Mutating a nanobody against the ATP synthase epsilon chain

The target, the ATP synthase epsilon chain of an Acidobacteriota bacterium: MSTTTLHLEVITPQRTVLSAQVSDLQFPSLTKGYYGILPTHTPLMTPLNDGIIFFSIGNQKKMVTVFGGFAEVGPERVTILAQESETQEQIDFNAAELEYEQALKLLKDSPNEDSVRTAQTLLDRARIRMECSGRTHSR

The starting nanobody: EVQLVESGGGLVQAGGSLRLFCAASGFTVRDAAIAWLRQAPGKRREWVALINSYGNTGYADSVKDRFTISRDNAKNTVSLQMNSLKPEDTAIYFCARLSDSGLDLWGQGTQVTVSS

Structure prediction before any mutation:
Amino acid sequence: MSTTTLHLEVITPQRTVLSAQVSDLQFPSLTKGYYGILPTHTPLMTPLNDGIIFFSIGNQKKMVTVFGGFAEVGPERVTILAQESETQEQIDFNAAELEYEQALKLLKDSPNEDSVRTAQTLLDRARIRMECSGRTHSR
Amino acid sequence: EVQLVESGGGLVQAGGSLRLFCAASGFTVRDAAIAWLRQAPGKRREWVALINSYGNTGYADSVKDRFTISRDNAKNTVSLQMNSLKPEDTAIYFCARLSDSGLDLWGQGTQVTVSS
């Protein structure tokens, strides 16, 4: 039995975004792979930073975004529950680029810390979507 | 035969509390992962909280430290204690079962309205 693959499932409130046997799984702000065997063998539930999940299906490298999510991590299965998630193929680059430009303007014009924090989140998410799309941002 | 039914919704003043209940029929909540989700008018549905079959819990950032999900195996229910409620918590709240193929069973929803 191969110990280098696991079942990855990514779910939003609207749909199942991805369900596949994967390898080389890398989470936002986590080390490559998955948590090893837990002391209790109980699945670990952990919040995720907004970012890109990198994984492989066979020899093909793949990416999916995760925003507002957390993971249930087990030895053979990882389930991601995210508020928003898009595969590389699902991303609307032009919309993400517009969101990026709008967030920069909001950040520049922000009057207080709460507005700055909101603008920074929007900016980060737009940047992540553009990166995941594989296209180059012109600004 | 297999169903989830929400209850406990209503009108509450900002800063107040409510407890929602999700009753399961046709399966036992002990062996299931159950989520609470919500949908505000004109907004997309968002997930709120999850309790898995091992009793581990997860929360959306917007409700963390204010909401608590718990399971009562004797009553075959999952509940959501909602404290320090804000007007932006106004929504229809649903419970749903999380299976290997996603959210495969939904309740009808219960309305929560938080007045300012």

The site was a patch of strands and adjoining loops on the target. Ile11, Met45, Phe70 and Leu81 gave it a hydrophobic middle, bordered by Glu9, Glu72 and Arg77, with Pro13 and Gln14 in one loop and His41, Thr42 and Pro43 in another. Every structure and every effect on binding described here came from a model's prediction of the interface, and none was measured. Numbering runs sequentially along each chain, with no antibody scheme applied.

At the start, the nanobody's framework residues Leu37, Arg44, Arg45 and Trp47 gathered around the target's Pro13 and Gln14, with Trp47 also reaching Phe70, Leu81 and Gln83. CDR2 covered the target from Pro43 and Met45 across to Glu72, and CDR3 met Glu9, Arg77 and Leu81. Each variant was compared with its parent, the best design up to that point. Mutations are always in the nanobody.

The Gly58→Met + Asp100→Gln change was predicted to help binding. In CDR2, Gly58 had only grazed the target's Met45 and Phe70, whereas methionine lay against both, a reasonable match of a flexible, greasy side chain to a greasy surface. In CDR3, Gln100 rested against the target's Arg77 as aspartate had. The nanobody's Trp47 also picked up the target's Ile11 and Thr12, while its Asn56 lost a hydrogen bond to the backbone of Pro43. The gain could not be assigned to either mutation alone, and both went into the new parent.

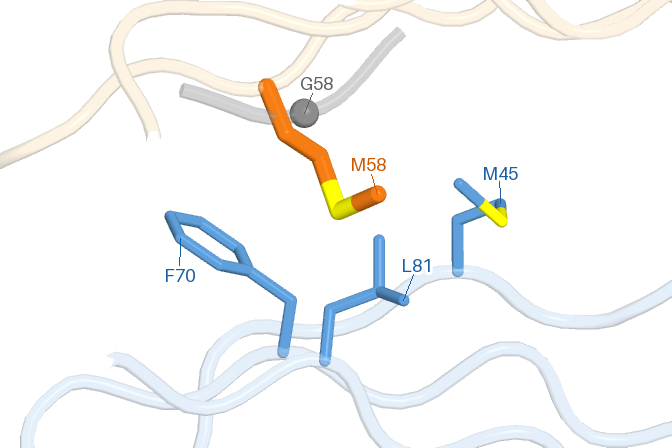
Gly58→Met beside the target's Met45, Phe70 and Leu81, with the old side chain gray, the new one orange and target residues blue. Dashes in these pictures mark polar contacts in a single prediction; the text counts only contacts that most of the models share.

For Asn56→Arg, the predicted call was sharply reduced binding. Both side chains touched the target's Met45 from this CDR2 position, so the contacts did not explain the drop. A long, charged side chain may have been awkward beside that nonpolar residue. Asn56 stayed.

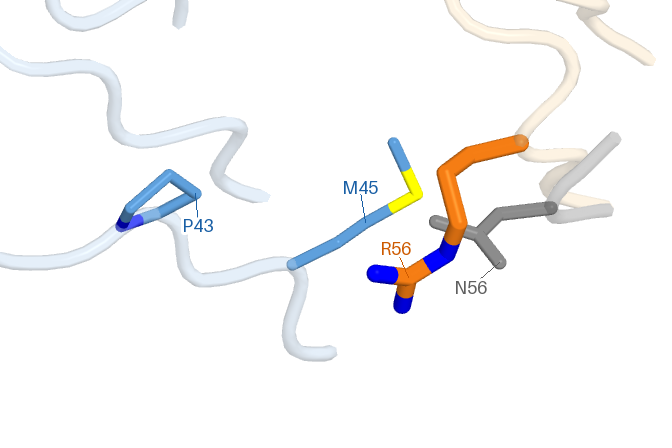
Asn56→Arg with the target's Pro43 and Met45.

Modelled binding after Tyr54→Arg + Met58→Leu was much weaker. Tyr54, in CDR2, had leaned on the target's Thr42 and Pro43, but arginine found no lasting contact, and the nanobody shifted on the target. Leu58 still reached Met45 and Phe70. That made position 54 the likelier culprit, although the pair could not prove it. Neither mutation was kept.

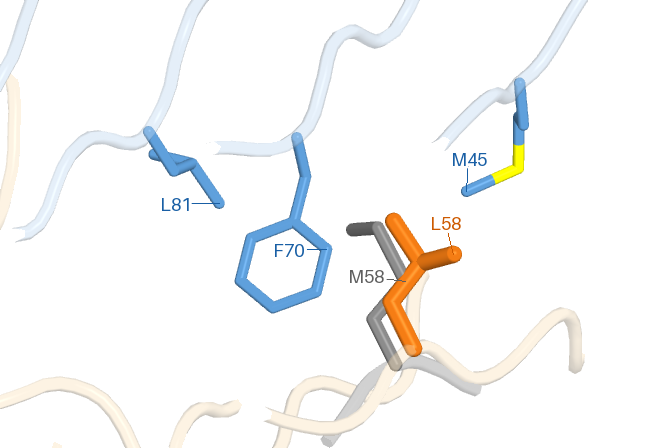
Met58→Leu with the target's Met45, Phe70 and Leu81.

The Tyr54→Leu + Asn56→Leu variant was expected to bind far less well than the parent. Leu54 lost hold of the target's Thr42 and Pro43, while Leu56 touched Met45 as asparagine had. Elsewhere, the nanobody's Trp47 came away from the target's Ile11, and its Met58 from Met45. The pair was dropped.

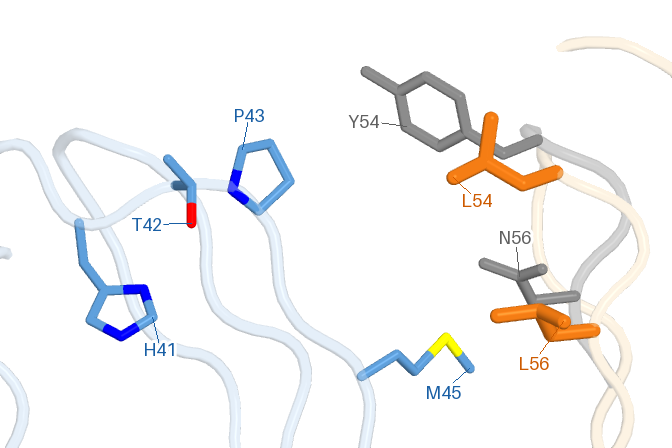
Tyr54→Leu + Asn56→Leu with the target's His41, Thr42, Pro43 and Met45.

What Tyr54→His did to predicted binding was weaken it greatly. Histidine made no consistent contact where tyrosine had met the target's Thr42 and Pro43. As a single mutation, this tied the loss to position 54. Aromatic rings often stack well on proline, but histidine's smaller, more polar ring apparently could not do the job. The parent stood.

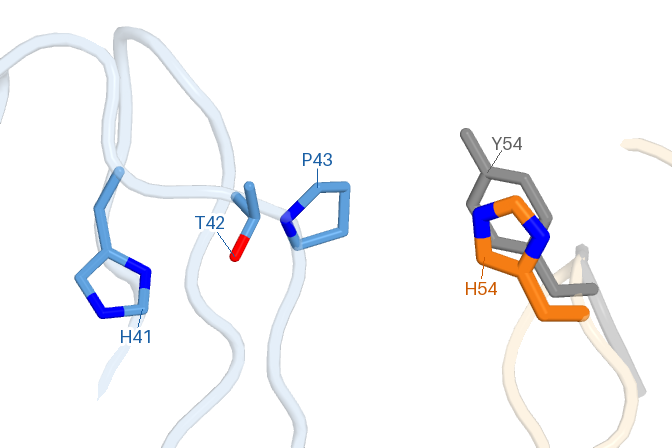
Tyr54→His with the target's His41, Thr42 and Pro43.

The Tyr54→Met change hurt computed binding badly. Methionine did not settle on the target's Thr42 and Pro43, and the nanobody moved out of its earlier position. Length and hydrophobicity seemed insufficient here, which suggested that the loop suited tyrosine's broad, flat ring. Tyr54 was retained.

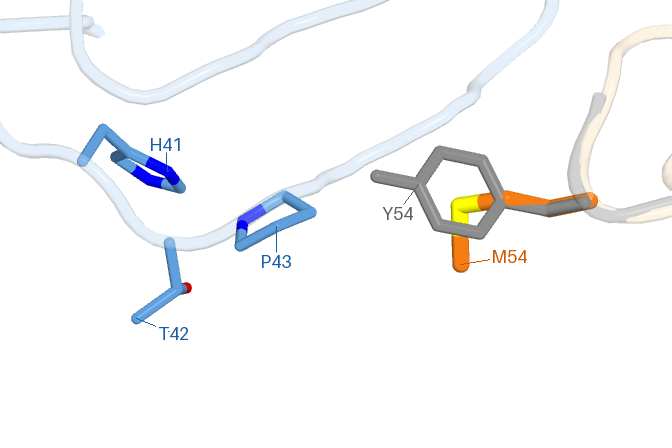
Tyr54→Met with the target's His41, Thr42 and Pro43.

With Leu50→Lys + Leu103→Ile, the prediction was a steep fall in binding. Lys50, in CDR2, kept leucine's contact with the target's Leu81 and added a salt bridge to Glu72. Ile103, in CDR3, only brushed the target's Pro13, as leucine had, and the nanobody's Ser101 gained a backbone hydrogen bond to Thr16. On contacts alone, this looked like progress. Stripping water from a lysine next to a hydrophobic patch may have cost more than the salt bridge repaid, though the two mutations were not separated. Both were discarded.

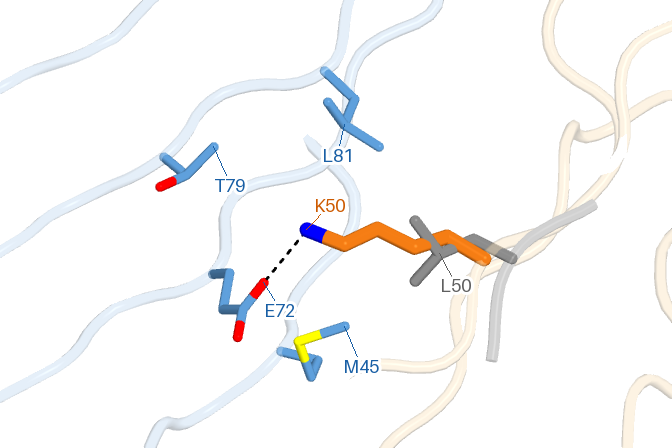
Leu50→Lys with the target's Met45, Glu72, Thr79 and Leu81.

Binding after Tyr54→Leu + Tyr59→His was predicted to be weaker. Leu54 kept just a glancing touch on the target's Pro43, and His59 lost the faint contact that Tyr59 had made from CDR2 with Phe70. The result fitted the other replacements of Tyr54, though position 59 may have contributed. The parent was unchanged.

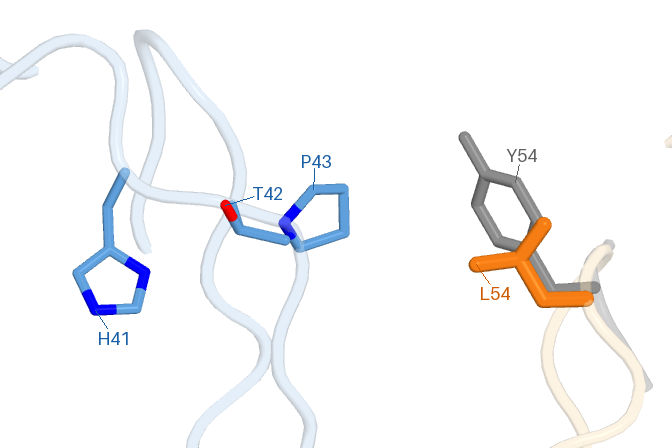
Tyr54→Leu with the target's His41, Thr42 and Pro43.

The Leu50→Tyr variant bound better than the parent in the model. Leucine had rested on the target's Leu81, while tyrosine covered both Leu81 and Met45 and hydrogen bonded to Glu72. This spot lay where hydrophobic surface met an acidic side chain, and tyrosine plausibly served both, with a ring for the first and an uncharged hydroxyl for the second. It became the parent.

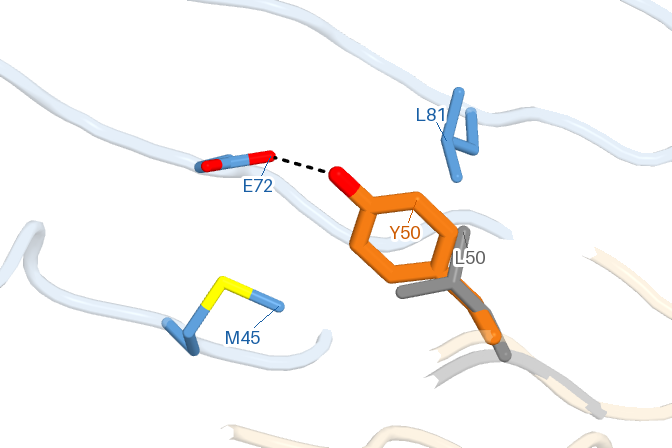
Leu50→Tyr with the target's Met45, Glu72 and Leu81.

The expected effect of Tyr50→Leu + Leu98→Thr was to weaken binding. Leu50 lay against the target's Met45 and Phe70 but could not hydrogen bond to Glu72. In CDR3, the shorter, more polar Thr98 lost leucine's contact with Leu81. The nanobody's Arg45 and Leu103 also stopped pressing on the target's Pro13 and Ile11, respectively. Undoing the tyrosine probably explained some of the loss, leaving the share due to Thr98 uncertain. Tyr50 and Leu98 stayed.

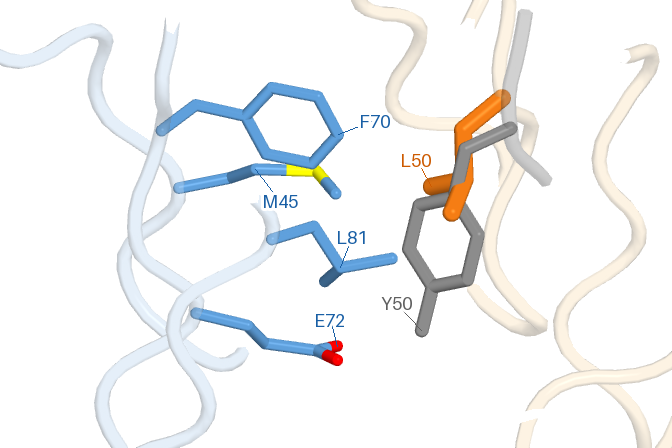
Tyr50→Leu with the target's Met45, Phe70, Glu72 and Leu81.

The Gln100→His change was about neutral for predicted binding. Glutamine had lain along the target's Arg77 with a backbone hydrogen bond to it, and histidine likewise touched and hydrogen bonded to that arginine. One polar residue seemed to stand in for the other, and the parent kept Gln100.

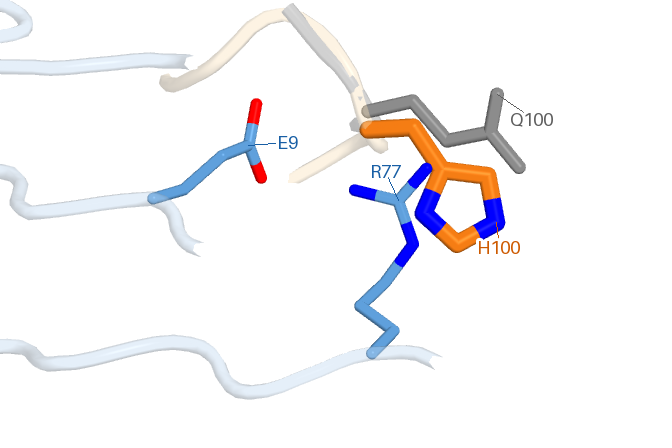
Gln100→His with the target's Glu9 and Arg77.

For Leu103→Trp, the predicted call was enhanced binding. Leucine had touched the target's Ile11, whereas tryptophan spanned Ile11 and Leu81 and hydrogen bonded to the backbone of Thr12. An indole offers a wide nonpolar face along with an NH donor, which likely suited hydrophobic side chains lying beside accessible backbone. The nanobody's Trp47 changed partners too, giving up Ile11, Thr12 and a hydrogen bond to the Ala82 backbone for contact with Phe70 and a hydrogen bond to the Gly68 backbone. Trp103 was carried forward.

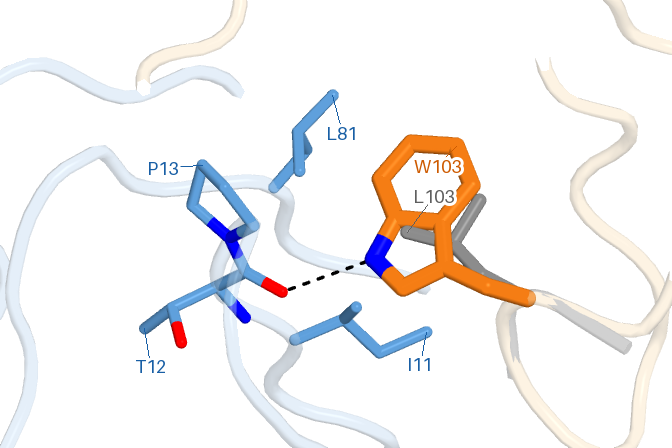
Leu103→Trp with the target's Ile11, Thr12, Pro13 and Leu81.

Computed binding after Met58→Ala was about the same. Methionine had stretched over the target's Met45, Thr46, Pro47 and Phe70, and alanine held on to Phe70 alone. The nanobody's Asn56 moved against Met45, perhaps compensating in part. For all the surface it covered, the long side chain appeared dispensable in this parent. With nothing gained, Met58 remained.

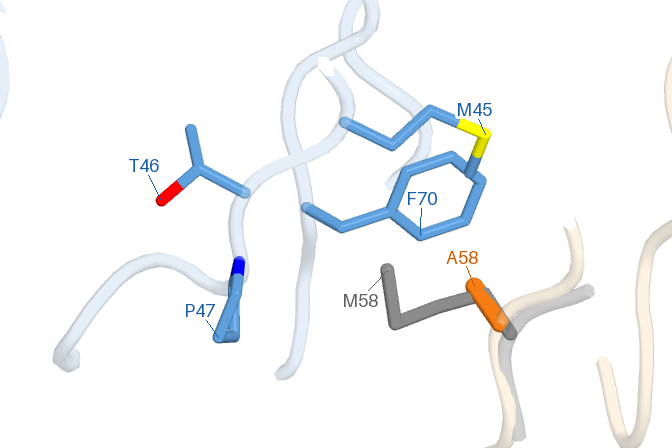
Met58→Ala with the target's Met45, Thr46, Pro47 and Phe70.

The Asn56→Leu variant was modelled as binding about as well as the parent. Asparagine had skimmed the target's Thr42, Pro43 and Met45, and leucine sat more firmly on Thr42 and Met45. The nanobody's Tyr54 gained a hydrogen bond to the target's His41 backbone, while Tyr50 lost some contact with Glu72. This tolerance suggested that the earlier Tyr54→Leu + Asn56→Leu loss came mainly from position 54, although the parent had since changed. Asn56 was kept.

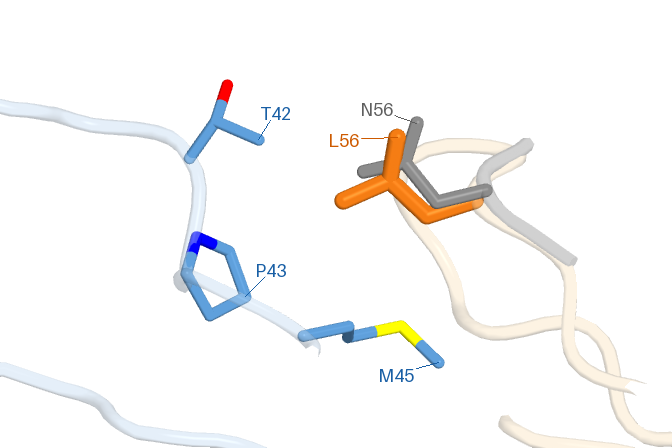
Asn56→Leu with the target's Thr42, Pro43 and Met45.

What Gln100→Asp did to predicted binding was leave it essentially as it was. The restored aspartate stayed against the target's Arg77 and formed a salt bridge with it, perhaps to no benefit because water competes well for charges at the edge of an interface. Since Met58→Ala had also been neutral, the source of the original Gly58→Met + Asp100→Gln gain stayed unresolved. Gln100 remained.

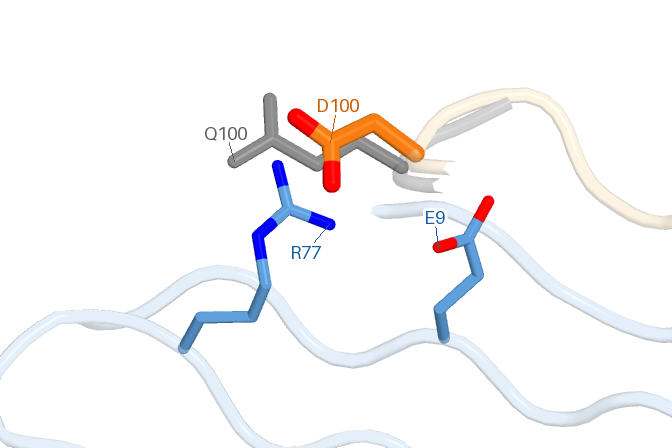
Gln100→Asp with the target's Glu9 and Arg77.

The best design overall carried Leu50→Tyr + Gly58→Met + Asp100→Gln + Leu103→Trp. It was predicted to bind far better than the starting nanobody, and the model was confident in its interface.

Its sequence: EVQLVESGGGLVQAGGSLRLFCAASGFTVRDAAIAWLRQAPGKRREWVAYINSYGNTMYADSVKDRFTISRDNAKNTVSLQMNSLKPEDTAIYFCARLSQSGWDLWGQGTQVTVSS

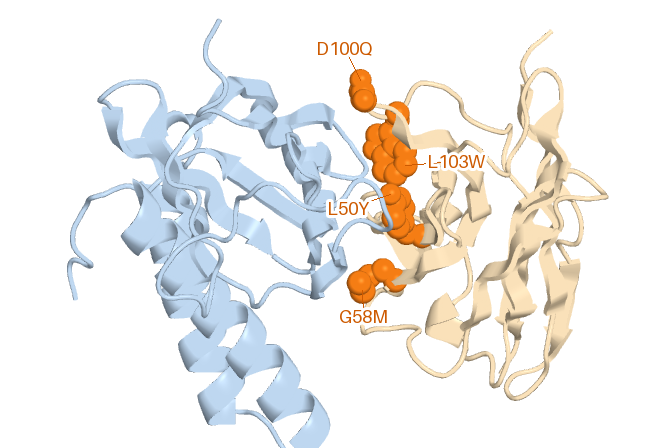
The whole final complex, with the target pale blue, the nanobody pale orange and the side chains that differ from the start as orange spheres.

For this target, the predictions favored large aromatic side chains on and around the hydrophobic patch, ideally with a polar group that could reach a neighbor. In the nanobody, that meant tyrosine at 50 for the target's Met45, Phe70 and Glu72, tryptophan at 103 for Ile11, Leu81 and the Thr12 backbone, and tyrosine at 54 for the loop from His41 to Pro43. The nanobody's Leu37, Arg44, Arg45 and Trp47 held the region around the target's Pro13 and Gln14, and its Asn52 hydrogen bonded to Glu72, but none of these was varied. Leu98 looked worth keeping, on the evidence of one double mutant.

There was more freedom at 58 (methionine or alanine), 100 (glutamine, histidine or aspartate) and 56 (asparagine or leucine). The predictions argued against replacing Tyr54, against arginine at 56 and, less certainly, against lysine at 50. They also gave no reason to chase salt bridges, since neither the one to Glu72 nor the one to Arg77 came with better modelled binding.